# Nanobody Swaps Against a Marinomonas DUF7793 Domain Protein

The target is a DUF7793 domain-containing protein from unclassified Marinomonas.

Target sequence: MFLDDLPFGLFMEIEPNIMEVIINEGVQISRQQIEQMEQGLLQKYQDHPYSLLINRKNAYSHEHDALSRVAELKNVEAMAIIAYTDATAIAAKMHLLYSNNIQIFTDKASALNWLKQNQ

Starting nanobody, numbered straight through from its first residue: QVQLVESGGGLVQAGDSLRLSCAASGRTFSNYAMGWFRQALGKEREFVAVIRSSPVRTYYTDSVKGRFTISRDNAKNTVYLQMNSLKPEDTAVYYCARKDGSGLLGIRNPGKYDYWGQGTQVTVSS

In silico complex, binder last:
Amino acid sequence: MFLDDLPFGLFMEIEPNIMEVIINEGVQISRQQIEQMEQGLLQKYQDHPYSLLINRKNAYSHEHDALSRVAELKNVEAMAIIAYTDATAIAAKMHLLYSNNIQIFTDKASALNWLKQNQ
Amino acid sequence: QVQLVESGGGLVQAGDSLRLSCAASGRTFSNYAMGWFRQALGKEREFVAVIRSSPVRTYYTDSVKGRFTISRDNAKNTVYLQMNSLKPEDTAVYYCARKDGSGLLGIRNPGKYDYWGQGTQVTVSS
Repeated sequence: MFLDDLPFGLFMEIEPNIMEVIINEGVQISRQQIEQMEQGLLQKYQDHPYSLLINRKNAYSHEHDALSRVAELKNVEAMAIIAYTDATAIAAKMHLLYSNNIQIFTDKASALNWLKQNQ
Repeated sequence: QVQLVESGGGLVQAGDSLRLSCAASGRTFSNYAMGWFRQALGKEREFVAVIRSSPVRTYYTDSVKGRFTISRDNAKNTVYLQMNSLKPEDTAVYYCARKDGSGLLGIRNPGKYDYWGQGTQVTVSS
């Protein structure tokens, strides 16, 4: 499954081994959709570590168990989450319960700098 | 399959040092992040330290930073944990483990480790 075939979001490599993810407005992300995204990422990156920049431009939510599945993504080096409001930043902190190497930012430049330092 | 065998545990006094070793056998040791966990009596297994080779990265739980050093010798398929300035609260069974992939997401989660040693006891008396 290619990442460009996934209809619930946009996936773009913005730097070597750094994938930006923008989930579509109103999506409720399922565990299966996280698994589909993982398959596409592994197809692109194989055994190489990669980092994710989760740009929360749109409002979306997670189904039961999808949140913990994100923390189980294979071969992820680091994950930066950009949250543009206090409410979305608070919601994004739930990811920190499941893993280290996840950090929340309020702007893309800071997030990208952090990911590059973790490469 | 992969086998991990820890050694170097023992009974020491507070302030002493110990060096733990973890001998690994099997494929692809150099490609995997390797970690140390510990479990005190009546407590859950907790993350201590992890090392990856390419590039070399190390991470430690806060309570051991500055006192413990993780290292590896890929030629000998061995991971080490140098433990300095030991405290009674460091008393635990120490486990060596291999992480399930190349990335560092989830290094504190025991469920992200696919092979475990049998453990070696470290006891620090006051």

Every structure and binding effect below is computed, not measured, and may be mistaken.

1. Problem: The working design is the starting nanobody, and the model finds no settled pose for it, so what R52 in CDR2 touches is unknown. The swap is R52H, which trades a long, positively charged side chain for a shorter ring. Does it help? Solution: The candidate is predicted to weaken binding, so R52 stays. H52 has no settled placement either, and no contact explains the result.

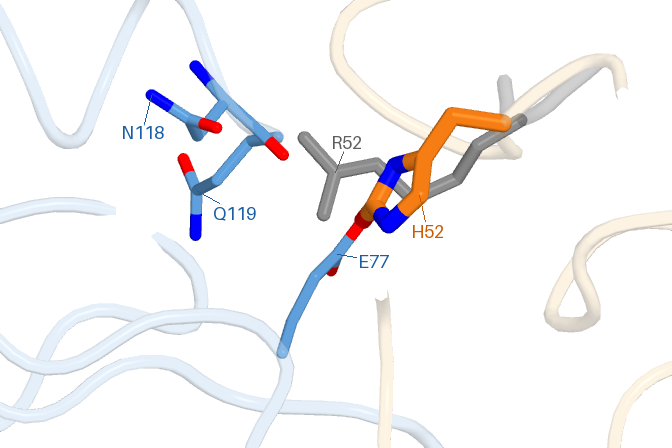
Close-up of R52H, with the old side chain gray, the new one orange and target residues E77, N118 and Q119 blue. These views use one predicted model apiece and draw its polar contacts as dashes; only those that persist from model to model count as bonds in the text.

2. Problem: L104 and L105 sit side by side in CDR3, their contacts still unresolved. The candidate carries L104Q/L105V, making the first polar and trimming the second. What follows? Solution: It scores below the working design, and both leucines are kept. The pose remains unsettled, so the contacts cannot say why, or which of the two swaps matters more.

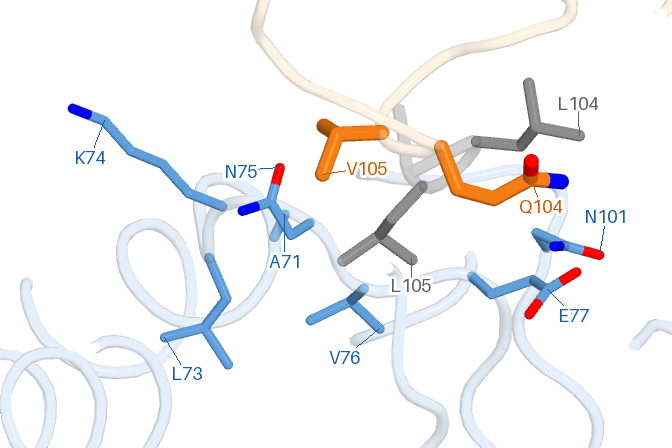
Close-up of L104Q/L105V near target residues L73, K74, N75, V76 and E77.

3. Problem: The same pair now becomes L104I/L105I. Isoleucine is as greasy as leucine and equal in size, but branches closer to the backbone. Is that near-match good enough? Solution: Apparently not: this is expected to be a weaker binder, and the leucines remain. With no reliable pose the cause is open, though lost greasiness cannot be the reason here.

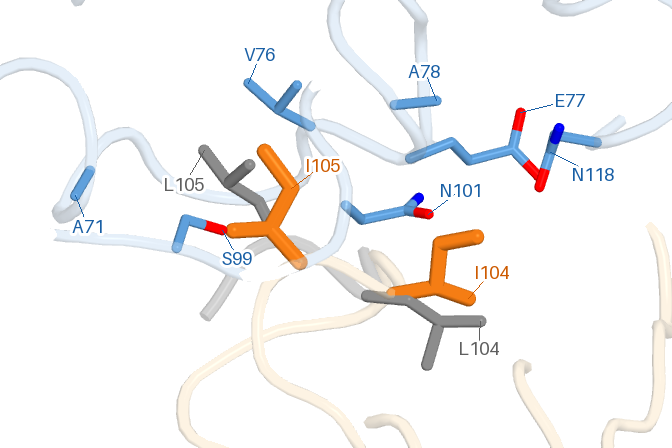
Close-up of L104I/L105I near target residues V76, E77, S99 and N101.

4. Problem: Two CDR3 glycines, G101 and G106, are replaced together in G101F/G106N. Neither has a known contact yet. Can the loop take side chains at these places? Solution: The swaps are expected to hurt, and both glycines return. No trustworthy pose emerges; added bulk may crowd the loop, but the pair cannot be separated.

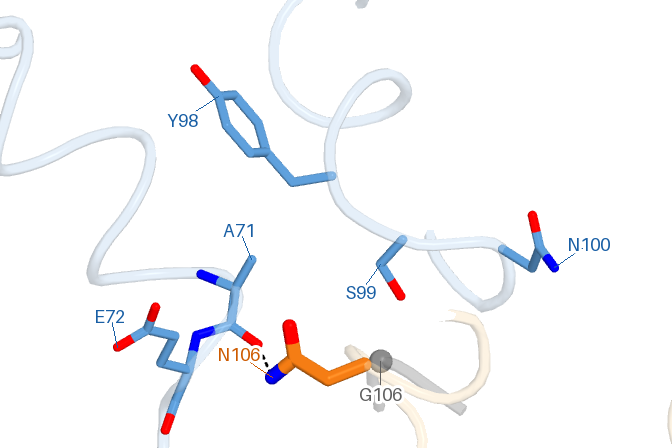
Close-up of G106N near target residues A71, E72, Y98, S99 and N100.

5. Problem: V56P/I107Y joins a CDR2 swap to a CDR3 swap. One puts a rigid proline in place of valine; the other puts an aromatic, partly polar side chain in place of a greasy one. The old contacts are again unknown. Does the pair help? Solution: The candidate scores far above the working design, and both swaps are carried forward. Y107 now lies against target N100 and hydrogen-bonds to it through its backbone, while P56 makes no steady contact. The ring probably adds useful surface, but this trial alone cannot divide the credit.

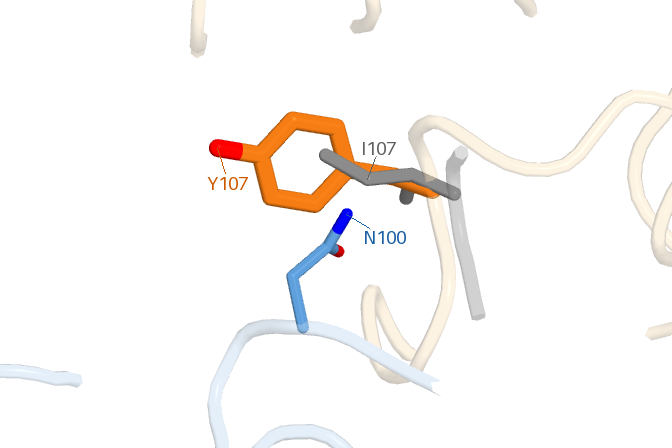
Close-up of I107Y near target residue N100.

6. Problem: With a pose now in view, S102 in CDR3 is seen to be busy. Its side chain hydrogen-bonds to the backbone of target D47 and to N75, its backbone also bonds to N75, and it rests against P49. What does S102D do? Solution: It is predicted to weaken binding, so S102 stays. D102 keeps P49 and the backbone bond to N75 but loses both side-chain bonds. Elsewhere N31 lets go of D47, and R57 of N118. A likely reason is charge: the new acid sits close to the target's own acidic D47.

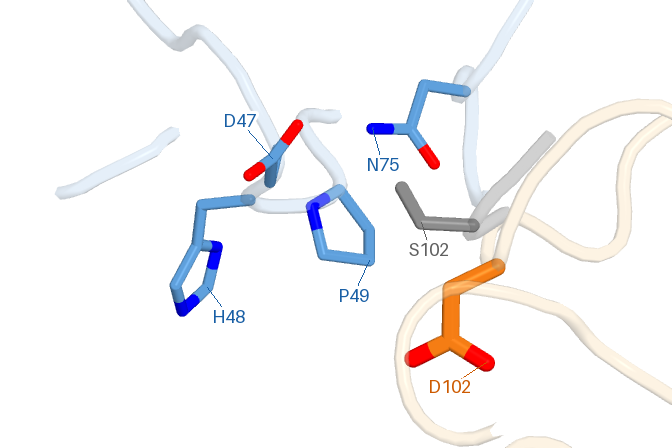
Close-up of S102D near target residues D47, H48, P49 and N75.

7. Problem: L104 bonds through its backbone to target V76 and E77 and lies against E77; Y107 covers N100 and bonds to it through its backbone. The candidate is L104F/Y107S. Is a larger residue at one place fair exchange for a smaller one at the other? Solution: It scores below the working design, and neither swap is kept. F104 holds every contact L104 had, whereas S107 only grazes N100, and G106 loses its backbone bond there. The missing ring at 107 is the likelier cause, though the swaps were not tried apart.

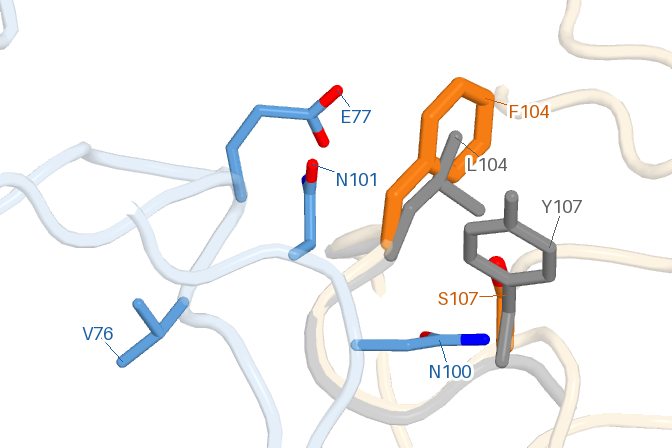
Close-up of L104F/Y107S near target residues V76, E77, N100 and N101.

8. Problem: K112, late in CDR3, reaches the backbone of target A71 and L73 with side-chain hydrogen bonds. K112R keeps the positive charge on a longer, broader side chain. Better or worse? Solution: It is expected to be a stronger binder, and R112 joins the working design. Both backbone bonds survive, and R112 also lies against E72. Opposite charges plausibly favor that added contact.

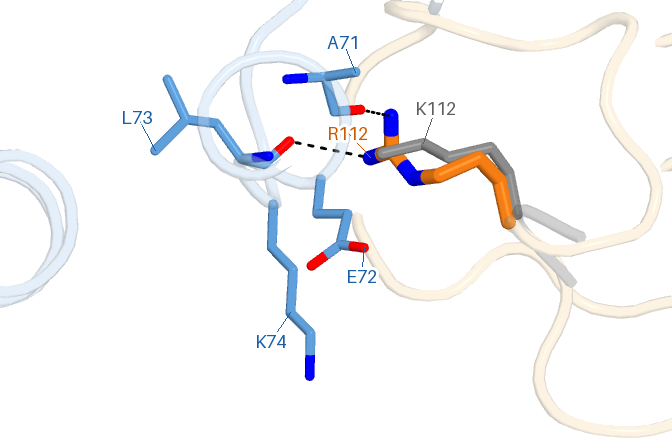
Close-up of K112R near target residues A71, E72, L73 and K74.

9. Problem: G106 works entirely through its backbone, hydrogen-bonding to target S99 and N100. G106A adds a single methyl group. Can so small a change matter? Solution: The predicted loss is large, and G106 is restored. A106 makes only slight contact with A71, Y98 and S99, without either bond, and R52 drops its bonds to the backbone of N118 and Q119. Even a methyl group probably takes up room that the close approach needs.

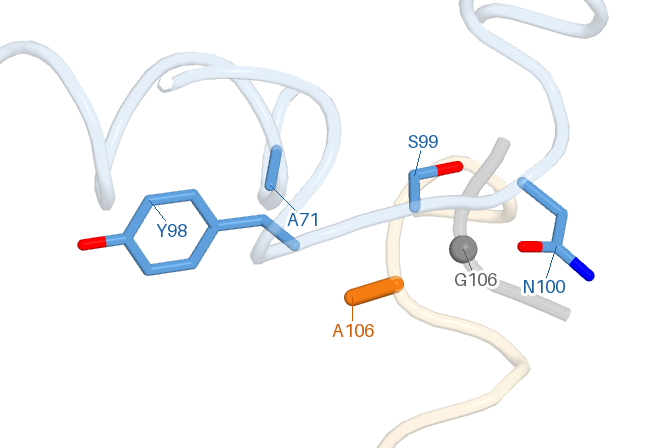
Close-up of G106A near target residues A71, Y98, S99 and N100.

10. Problem: Y107 lies across target N100 and N101 and bonds to N100 through its backbone. Y107R, tried alone, offers length and charge instead of a ring. Is that a good trade? Solution: No: the candidate scores far below the working design, and Y107 stays. R107 still rests on N101 but loses N100 altogether. R57 and L105 pick up contacts with Q119 and S99, yet these do not make up the difference. The aromatic ring seems to suit this patch better than a charged chain.

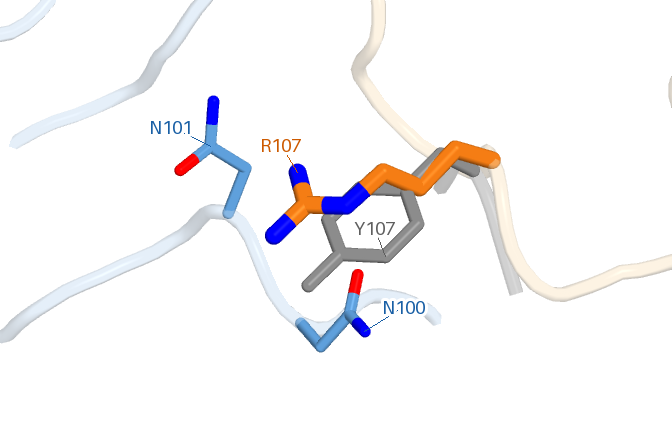
Close-up of Y107R near target residues N100 and N101.

11. Problem: G103 brushes lightly past target P49, N75, V76 and E77. G103S adds a small polar side chain that could, in principle, form a hydrogen bond. Does it? Solution: It is expected to hurt badly, and G103 remains. The model no longer settles on a pose, so no new bond can be claimed. The likely trouble is size, with a side chain placed where there was none.

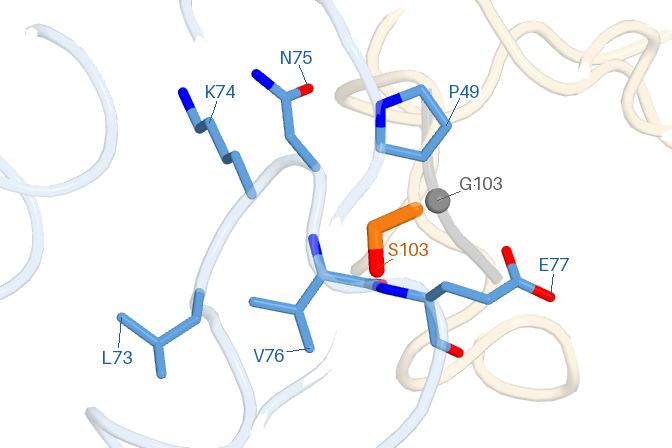
Close-up of G103S, laid onto the earlier design's pose, near target residues P49, N75, V76 and E77.

12. Problem: R108 lies against target N100 and bonds to it through its backbone. R108E reverses the side chain's charge. What becomes of the interface? Solution: The swap is predicted to strengthen binding, and E108 is carried forward. Its own contacts with N100 are unchanged, while R52 loses a bond to the backbone of Q119 and D100 no longer rests on K74. The contacts therefore do not explain the gain.

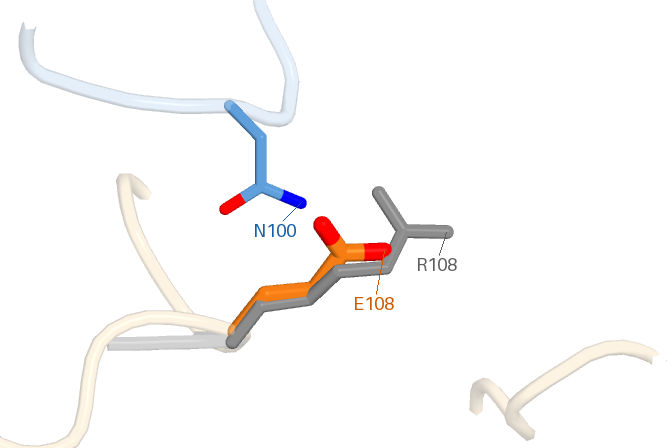
Close-up of R108E near target residue N100.

13. Problem: In CDR2, R57 lies against target N118 and its side chain bonds to that residue's backbone; in CDR3, G101 just meets N75. The candidate is R57Y/G101K. Can tyrosine stand in for arginine while lysine fills the glycine's place? Solution: It scores far below the working design, so R57 and G101 are kept. No dependable pose is found. Losing arginine's long, charged reach may contribute, but the blame cannot be divided.

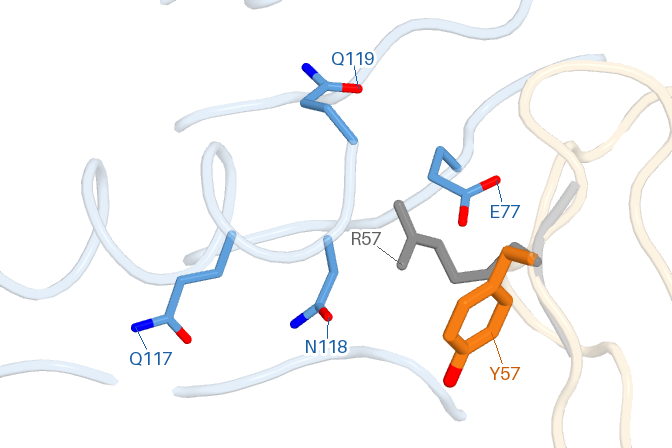
Close-up of R57Y, laid onto the earlier design's pose, near target residues E77, Q117, N118 and Q119.

14. Problem: L104 returns, this time alone. It still bonds through its backbone to target V76 and E77 and rests against E77. L104W brings in a much larger aromatic side chain. Is more surface better? Solution: It is expected to be a far weaker binder, and L104 stays. W104 repeats all of leucine's contacts, but N31 comes away from D47, R52 is no longer pressed against E77, and Y107 leaves N101. The extra bulk probably disturbs its neighbors.

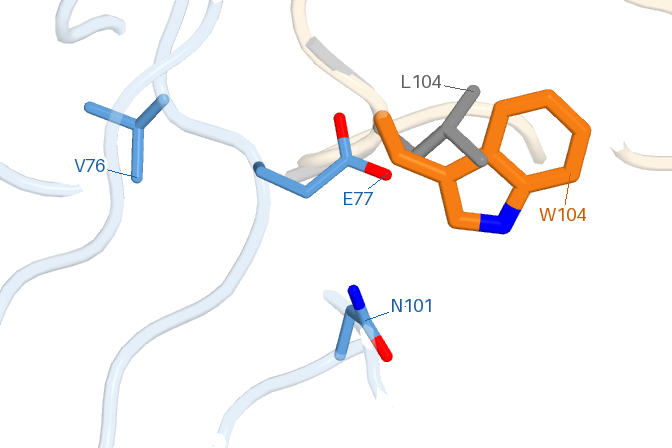
Close-up of L104W near target residues V76, E77 and N101.

15. Problem: R52 forms a salt bridge with target E77 and lies over P49, while N109 only grazes Y98. The candidate is R52N/N109D. Can a short, neutral side chain do arginine's job? Solution: The pair is predicted to weaken binding, and neither swap is adopted. N52 manages a hydrogen bond to E77 but no salt bridge, and D109 touches nothing steadily. Lost charge pairing at 52 is the likely cost, though N109D may share the blame.

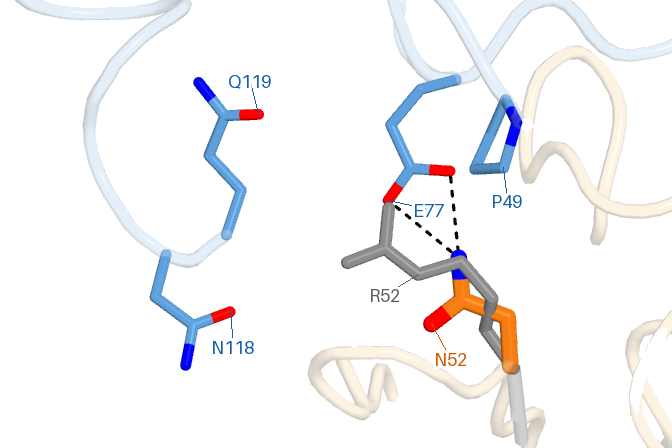
Close-up of R52N near target residues P49, E77, N118 and Q119.

16. Problem: S102 holds D47, P49 and N75 as before, and neighboring G103 skims P49, N75, V76 and E77. The candidate is S102N/G103L. Does this tight stretch have room to spare? Solution: It scores far below the working design, so both residues stay. The pose dissolves. Both new side chains are larger, and crowding is a fair inference, particularly since serine alone at 103 fared badly.

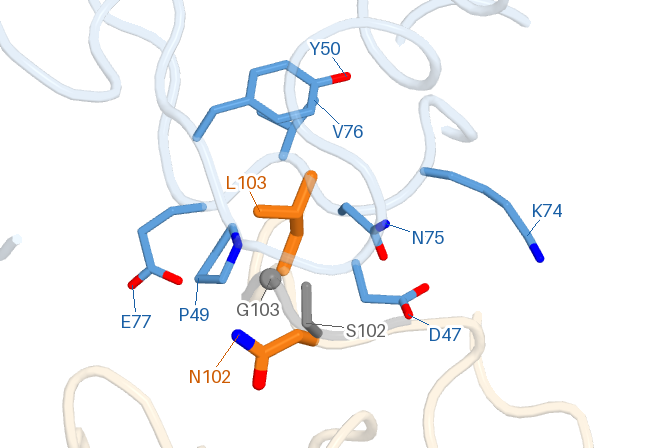
Close-up of S102N/G103L, laid onto the earlier design's pose, near target residues D47, P49, N75, V76 and E77.

17. Problem: G103 keeps its light contacts, and G106 its backbone bonds to target S99 and N100. G103W/G106F places a large aromatic at each. Might the rings find new surface? Solution: The candidate is expected to hurt binding severely, and both glycines are retained. No stable placement appears, which fits a lack of space, although the two swaps are not separated.

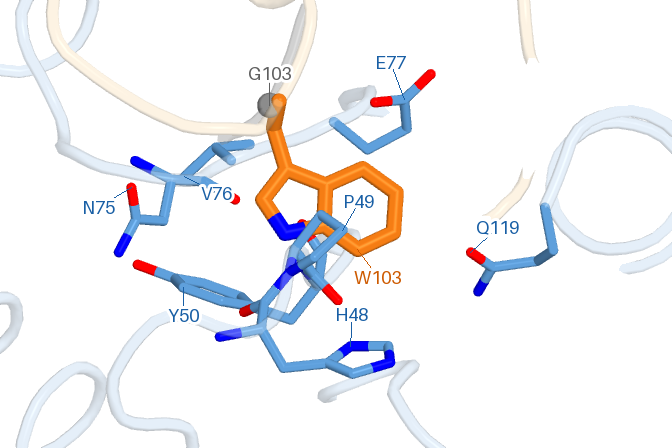
Close-up of G103W, laid onto the earlier design's pose, near target residues P49, N75, V76, E77 and Q119.

The best design is therefore the start with V56P/I107Y, K112R and R108E, and it scores far above the start.

Final nanobody: QVQLVESGGGLVQAGDSLRLSCAASGRTFSNYAMGWFRQALGKEREFVAVIRSSPPRTYYTDSVKGRFTISRDNAKNTVYLQMNSLKPEDTAVYYCARKDGSGLLGYENPGRYDYWGQGTQVTVSS

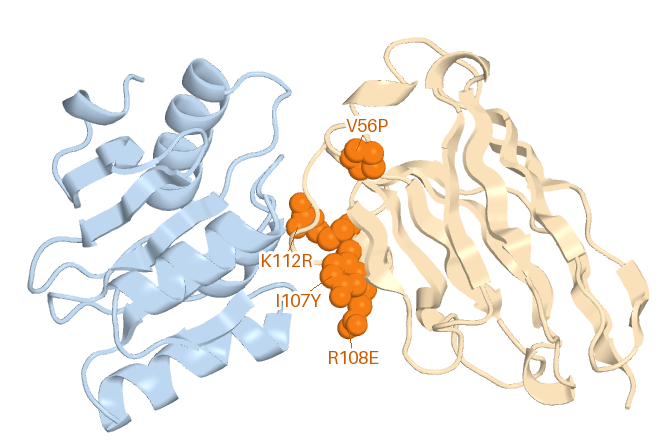
The whole final complex, with the target pale blue, the binder pale orange and the side chains that differ from the start shown as orange spheres.

What does this target want from a binder? The predictions favor a CDR3 that runs close along target residues D47 to P49, L73 to E77 and S99 to N101, with much of the bonding done by backbone.

Glycine is favored at 103 and 106, where even serine and alanine, each tried alone, cost a great deal. Position 102 suits a small polar residue: serine bonds to D47 and N75, and an acid there is best avoided. Leucine is favored at 104, since tryptophan alone did badly; the evidence for leucine at 105 comes only from paired swaps. At 107 the predictions favor tyrosine's ring over arginine, and serine also fell short as part of a pair.

Positive charge suits 52, facing E77, and 112, near E72, where arginine is preferred to lysine. Arginine at 57 reaches N118, but its value was tested only alongside another swap. Glutamate at 108 is favored for reasons the contacts leave unclear, and proline at 56 was never judged apart from tyrosine at 107.